Minibinder design against an Actinoplanes rishiriensis PRC-barrel domain-containing protein

Target sequence: MLFSAVMHRRVLTAGWTSELGRVVNLVADPRTTRVVALCVDGPAGDVVHWEDVTSFSPHAVMVRSRWSVGPADGRAAELLRSDHQLIGKRLLTAAGEQIARVTDVDVDTLNGAVNHLVTPDGSVPGRFLLASGSYATVVRPE

Starting binder, 79 residues: SWEEDNRRFAELVAGNPPRAIEILEEMSITELEAFARVFERKAGDPANAAAARFVERYLPIRKARAARLGRDGWTPPSR

Predicted structure:
């Protein structure tokens, strides 16, 4: 699933009629190459942690409860403080080869794996991810 | 652009090294290693060669700090 297809999608939970927010970004851990949270623009907080996402429907991201949207904690908070966004980040190989910016991310909706980083010039496997930070997302040479 | 940002960094290395250090402090060790390679690949230009050497001289300081504090080599500011 391309993350761009999930952008701006409503965040909802069963039994609650108000939207909890809208998806605006993702938080991925470069060590595990998995999404740990979704960034949400909503009144209750800034994220939904991955374990609280129950499904991706065409019209909404479903979450466990109305309290699933809240402040980031744990690893997701660490990554957000370190500017670990993937989308929009410059893509650089460990050998110093500059590639275009990441425009999209292909995510496995079952387990949160980052399958590919998408650029205008092609895709890079998510398993090549080494780091992401204020300067660049760094990947293995290919 | 990449080229503009790299040129600005190389200019800071020559003219304002403390500001160049401030920029490097925001990067992880993995980013710093890749960043040094960016300038090494273009070291035919003396400004890029100087920038590469600057990053390479800075890296051991970060690695020594990481060895004292943790495995990642990047530590959030304490207090």
């Amino acid at each position: 699933m391309l993350f761009s297809a999930v952008m701006h999608r409503r965040v909802l939970t069963a039994g609650w009629t108000s939207e909890l927010g809208r998806v605006v970004n993702l938080v991925a851990d470069p060590r595990t190459t998995r999404v740990v949270a979704l960034c949400v623009d909503g009144p209750a907080g800034d994220v939904v942690h991955w374990e609280d996402v129950t499904s991706f429907s065409p019209h909404a991201v479903m979450v466990r409860s109305r309290w699933s949207v809240g402040p980031a904690d744990g690893r997701a908070a660490e990554l957000l403080r370190s500017d670990h966004q993937l989308i929009g980040k410059r893509l650089l190989t460990a050998a110093g080869e500059q590639i275009a910016r990441v425009t999209d991310v292909d995510v496995d909706t079952l387990n949160g794996a980052v399958n590919h980083l998408v650029t205008p010039d092609g895709s890079v496997p998510g398993r090549f991810l080494l780091a992401s930070g204020s300067y660049a997302t760094v990947v293995r040479p290919e | 652009s990449w080229e503009e940002d790299n040129r600005r960094f190389a200019e800071l290395v020559a003219g304002n090294p403390p500001r160049a250090i401030e920029i490097l402090e925001e990067m992880s060790i993995t980013e710093l290693e890749a960043f040094a390679r960016v300038f090494e690949r273009k070291a035919g230009d003396p400004a890029n060669a100087a920038a590469a050497r600057f990053v390479e001289r800075y890296l051991p300081i970060r690695k020594a700090r990481a060895a004292r504090l943790g495995r990642d080599g990047w530590t959030p500011p304490s207090r």

The site centered on two stretches of the target, R90 to Q98 and L130 to V138, each part strand and part loop. The binder laid its third helix across both, with W2 and D5 of its first helix near target R90 and loop residue D72 paired with target R31. All structures and binding effects described here were predicted, not measured. Each step was compared with the reference, the best design up to that point.

Step 1 made the replacement D5->H in the first helix, where the aspartate formed a salt bridge with target R90. It was computed to be unfavorable. H5 rested against target R90 and Y135, but a mostly neutral ring probably could not make up for the lost charge pair. The binder's D72 bridge also disappeared.

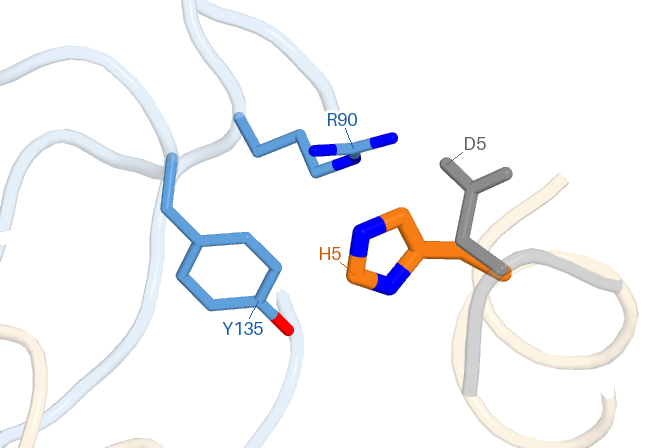
D5->H beside target R90 and Y135, with the old side chain gray, the new one orange and target residues blue. Here and below, any dashes link polar atoms that lie close in one sampled model; a bond that most other predictions lack is treated as absent in the text.

Step 2 combined N6->D and E31->Q. N6 had grazed target Q98 and Y135, while E31, in the third helix, lay against G133 and hydrogen-bonded to the backbone of Y135 and A136. The pair was computed to be strongly unfavorable. D6 took over the R90 bridge from D5, and Q31 bonded to the backbone of target S132 instead. An amide may suit that loop less than a carboxylate, though neither replacement was tested alone.

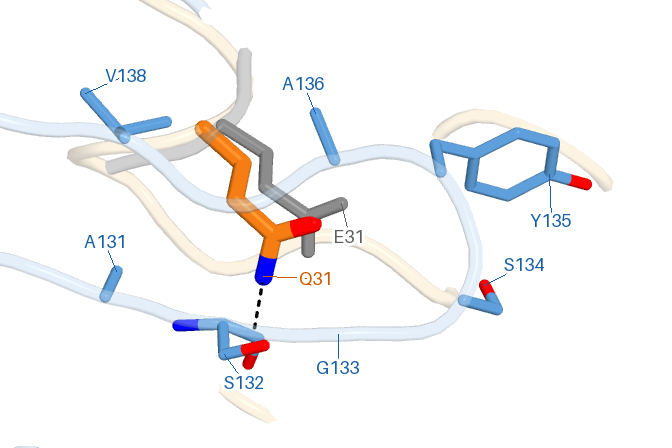
E31->Q with target residues A131 to A136 and V138.

In step 3, A34->V was paired with D72->A. The third-helix alanine sat against target L92, A94 and V138, and D72 bridged to target R31. The result was computed to be highly unfavorable. No reliable binding mode emerged, so contacts could not separate possible crowding at position 34 from the loss of the charge.

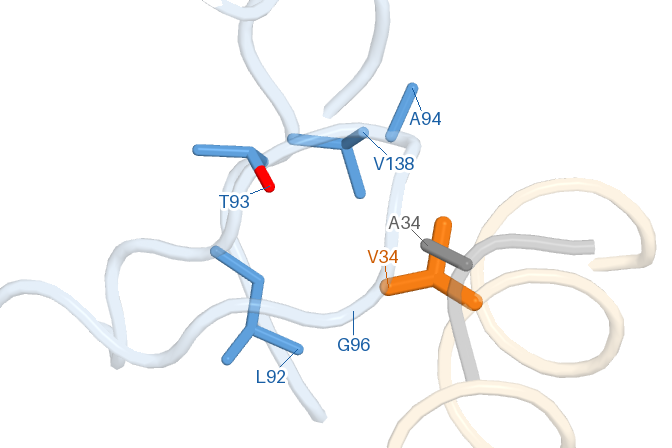
A34->V among target L92, A94 and V138.

Step 4 tried E31->H, replacing the glutamate bonded to the backbone of target Y135 and A136. This was computed to be unfavorable. The histidine touched Y135, A136 and V138 without those hydrogen bonds, and binder E26 lost its bond to target S134. The loop appeared to need polar partners as well as packing.

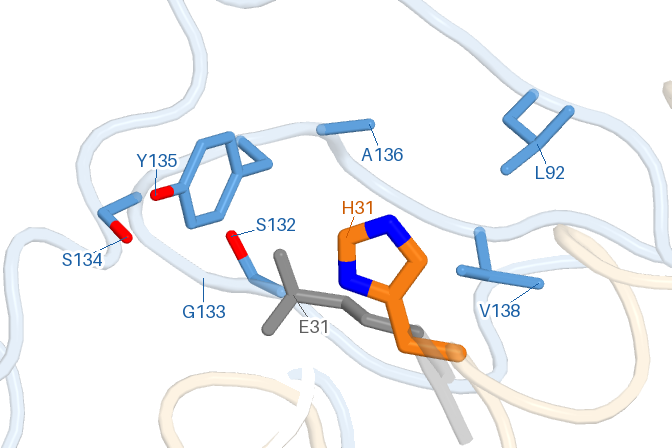
E31->H with target G133 to A136 and V138.

Step 5 made A34->V alone, at the alanine nestled against target L92, A94 and V138. The computed effect was strongly unfavorable, and again the complex could not be modelled with confidence. The space probably fitted a methyl group but not a branched side chain.

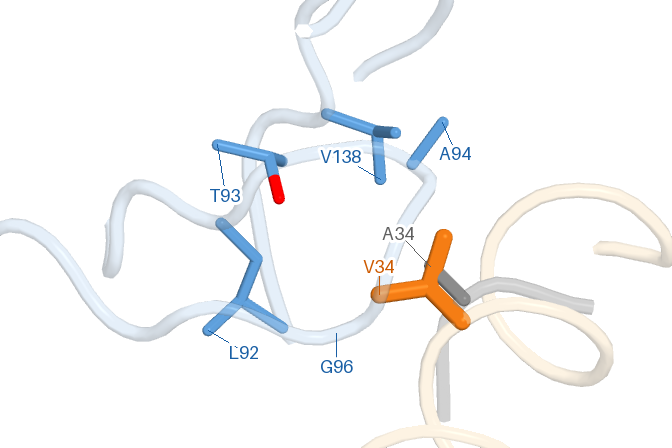
A34->V with target L92, T93, A94, G96 and V138.

Step 6 introduced N6->I in the first helix, where the asparagine lightly touched target Q98 and Y135. It was computed to be very unfavorable. I6 only brushed Q98, and so small a change in contacts did not explain the penalty.

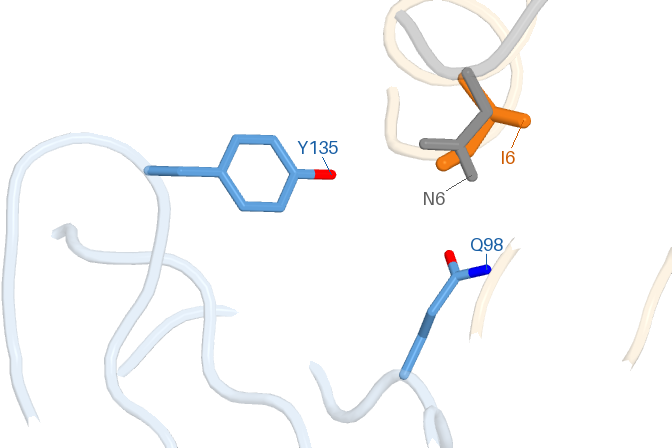
N6->I near target Q98 and Y135.

Step 7 joined T30->I with W74->Y. T30, in the third helix, lay on target A131 and V138, and loop residue W74 hardly reached target S82. Together they were computed to be favorable, and both entered the reference. I30 extended to target L130, plausibly because a larger nonpolar side chain suited this hydrophobic patch, and Y74 hydrogen-bonded to the S82 backbone. Either could have supplied the gain, which came despite loss of the D72 bridge.

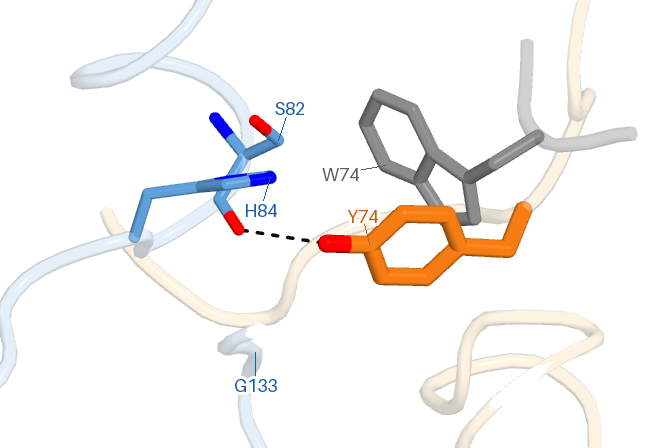
W74->Y near target S82, H84 and G133, with the old binder laid onto the new pose.

Step 8 made E4->R in the first helix and S28->Y in the loop before the third. Neither old residue had a lasting target contact. This combination was computed to be favorable and became the reference. R4 stayed clear of the target, whereas Y28 covered A131, S132 and G133, and the D72 bridge returned. The ring's added surface was the likelier cause, although it was not isolated.

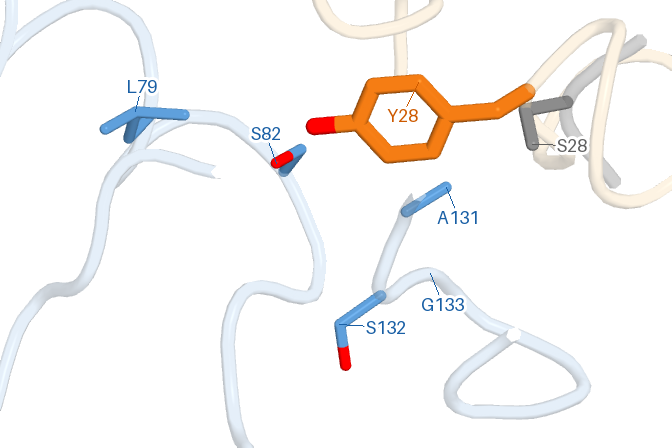
S28->Y with target L79, S82 and A131 to G133.

Step 9 combined W2->E and I30->A. The tryptophan spanned target R90, L91, L92, Q98 and Y135, and I30 leaned on L130 and A131. The outcome was computed to be strongly unfavorable. E2 gained a salt bridge to target R101 but left L91, L92 and Y135, while A30 scarcely met the target. Lost hydrophobic packing at either position or both probably outweighed the new charge pair.

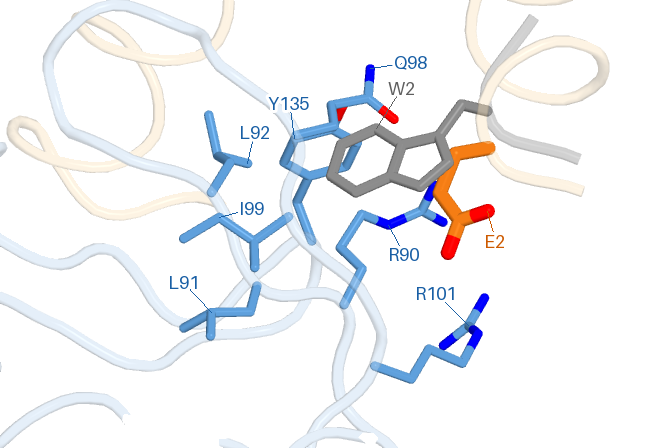
W2->E with target R90 to L92, Q98, R101 and Y135.

Step 10 paired E31->D with R41->H, both in the third helix. E31 by then bonded to the backbone of target S134, Y135 and A136, and R41 lay on G96 and bridged to E97. The pair was computed to be heavily unfavorable and gave no dependable pose. Both side chains had been shortened, so either might have fallen short of its partners.

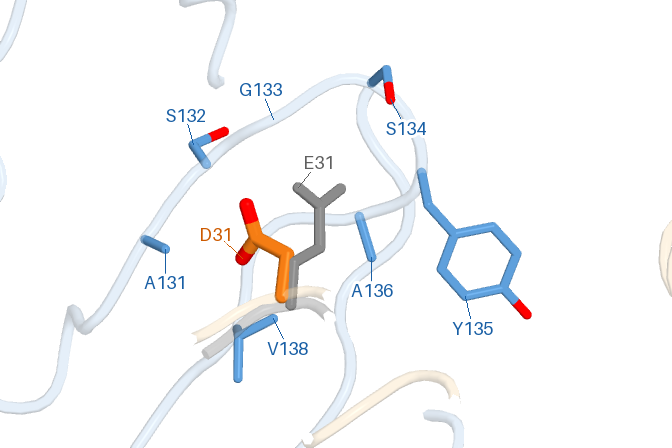
E31->D near target G133 to A136, with the variant laid onto the earlier design's pose.

Step 11 made G73->V at a loop glycine with no steady contact to the target. It was computed to be favorable and was carried forward. The valine made no steady contact either, but Y28 gained a hydrogen bond to target S82, and E26 came near the like-charged target D83. Valine may have stiffened the loop; the contacts gave no direct explanation.

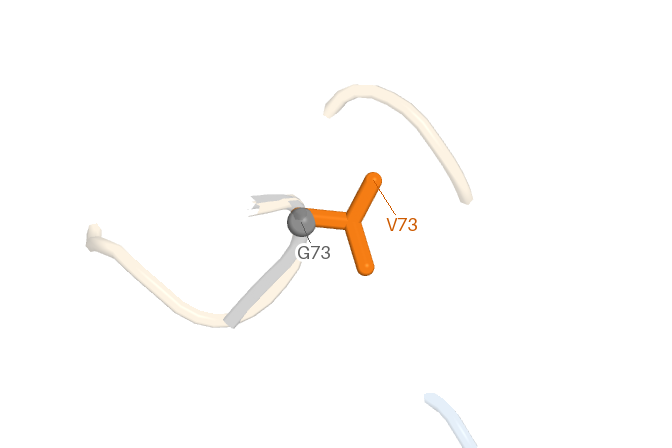
G73->V, with no target residue close enough to be drawn.

In step 12, W2->F accompanied P76->R. W2 covered target R90 to L92, Q98 and Y135, and loop residue P76 rested on E78, L79 and S82. This was computed to be strongly unfavorable. F2 kept R90 and Q98 and reached A100 but gave up the leucines and Y135, while R76 had no stable contact. Both losses of packing may have contributed.

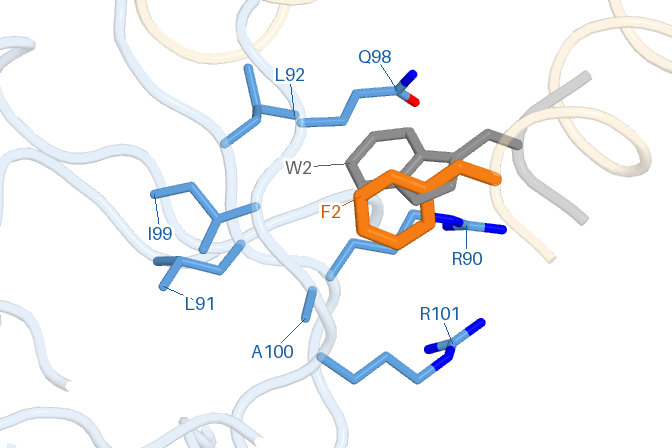
W2->F with target R90 to L92 and Q98 to R101.

Step 13 made I30->A and R41->K. I30 sat on target L130, A131 and V138, and R41 touched G96 and formed a salt bridge with E97. The computed result was very unfavorable. A30 only skimmed its patch, and K41 kept G96 but lost E97 despite retaining the charge. Hydrophobic bulk, the reach of arginine, or both seemed to matter.

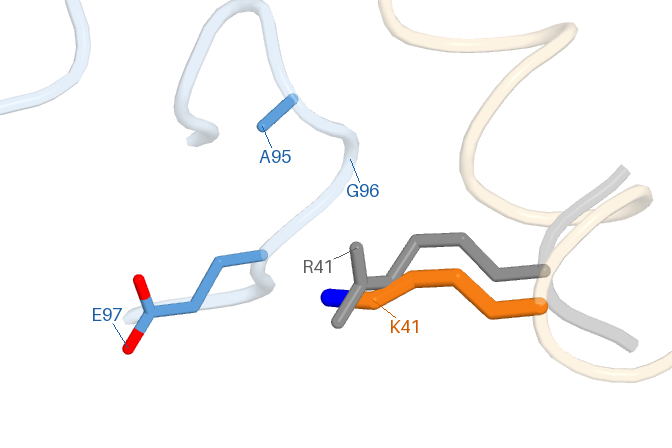
R41->K beside target A95, G96 and E97.

Step 14 tested E31->D alone, at the glutamate held by the backbone of target S134 to A136. It was computed to be strongly unfavorable, with no trustworthy placement of the binder. Since aspartate keeps the charge but is one methylene shorter, the carboxylate probably needed the full length of glutamate to reach the loop's backbone amides.

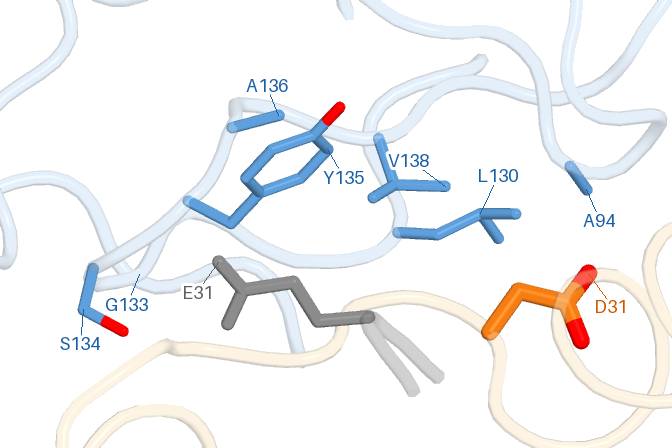
E31->D near target G133 to A136 and V138, with the variant laid onto the earlier design's pose.

Step 15 combined E26->S and Y28->E. E26, in the second helix, lay near target D83 and made a backbone hydrogen bond with S134; Y28 bonded to S82 and covered A131 to G133. The two were computed to be highly unfavorable. S26 removed the like-charge pairing and added a bond to S134, but E28 merely grazed target H84. Losing the ring's packing was the more plausible cause, though it was not tested separately.

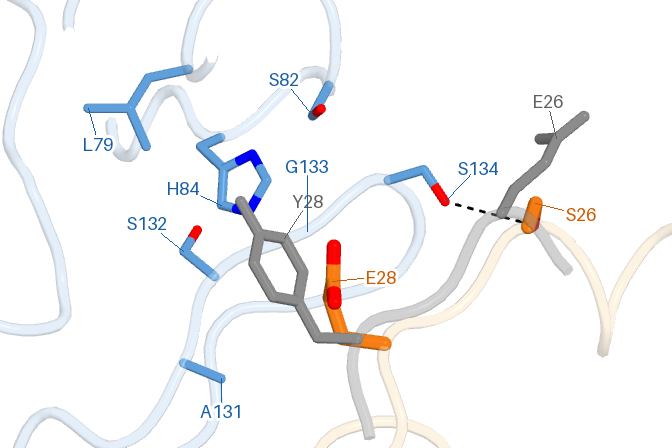
Y28->E and E26->S with target S82, H84 and A131 to S134.

Step 16 paired W2->F with Y74->D. W2 lay across target R90 to L92, Q98 and Y135, while Y74 packed against P30 and R31 and made a backbone hydrogen bond with R75. A large unfavorable effect was computed. F2 held only R90 and Q98, and D74 traded its packing for a salt bridge to R31. That bridge apparently could not offset the reduced aromatic contact.

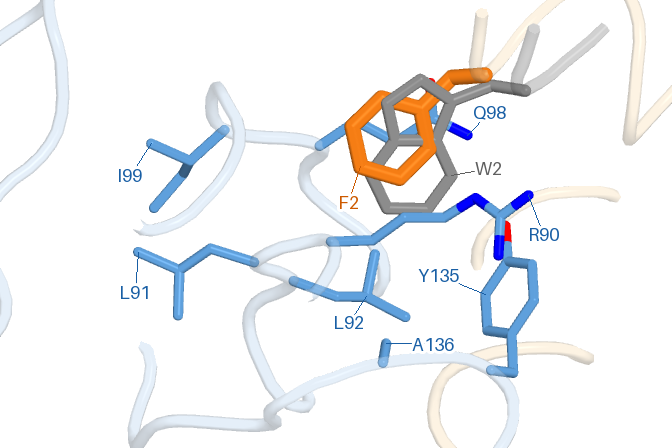
W2->F with target R90 to L92, Q98 and Y135.

The best design overall was the reference from step 11, carrying E4->R, S28->Y, T30->I, G73->V and W74->Y. It was computed to be far more favorable than the start, with a confidently predicted interface.

Final sequence: SWERDNRRFAELVAGNPPRAIEILEEMYIIELEAFARVFERKAGDPANAAAARFVERYLPIRKARAARLGRDVYTPPSR

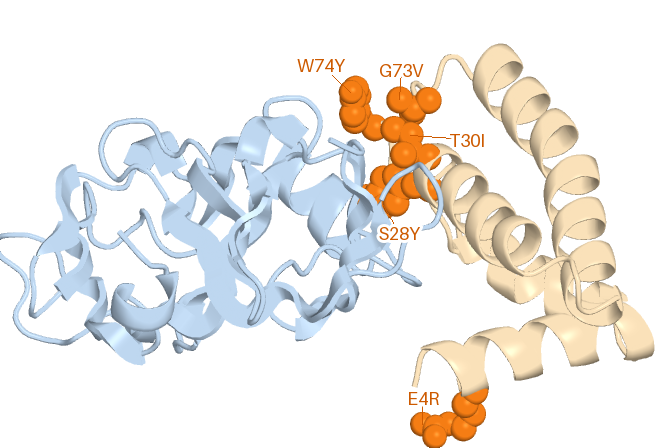
The final complex, with the target pale blue, the binder pale orange and side chains that differ from the start as orange spheres.

For this target, the predictions favored a binder with glutamate at position 31 to meet the backbone of target S134 to A136, a small alanine at 34 against L92, A94 and V138, and aspartate at 5 opposite R90. They also preferred asparagine to isoleucine at 6 and valine to glycine at 73, for reasons that remained unclear.

On evidence from paired replacements, they favored tryptophan at binder position 2 over target R90 to L92 and Y135, tyrosine at 28 over A131 to G133, and isoleucine at 30 on L130 and V138. The same qualified support applied to arginine at 41 facing target E97, tyrosine at 74 near P30 and R31, and proline at 76 against L79. The changes the predictions argued against were shortening or neutralizing binder E31, enlarging A34, shrinking the large hydrophobic side chains, and giving up aromatic packing for a new salt bridge.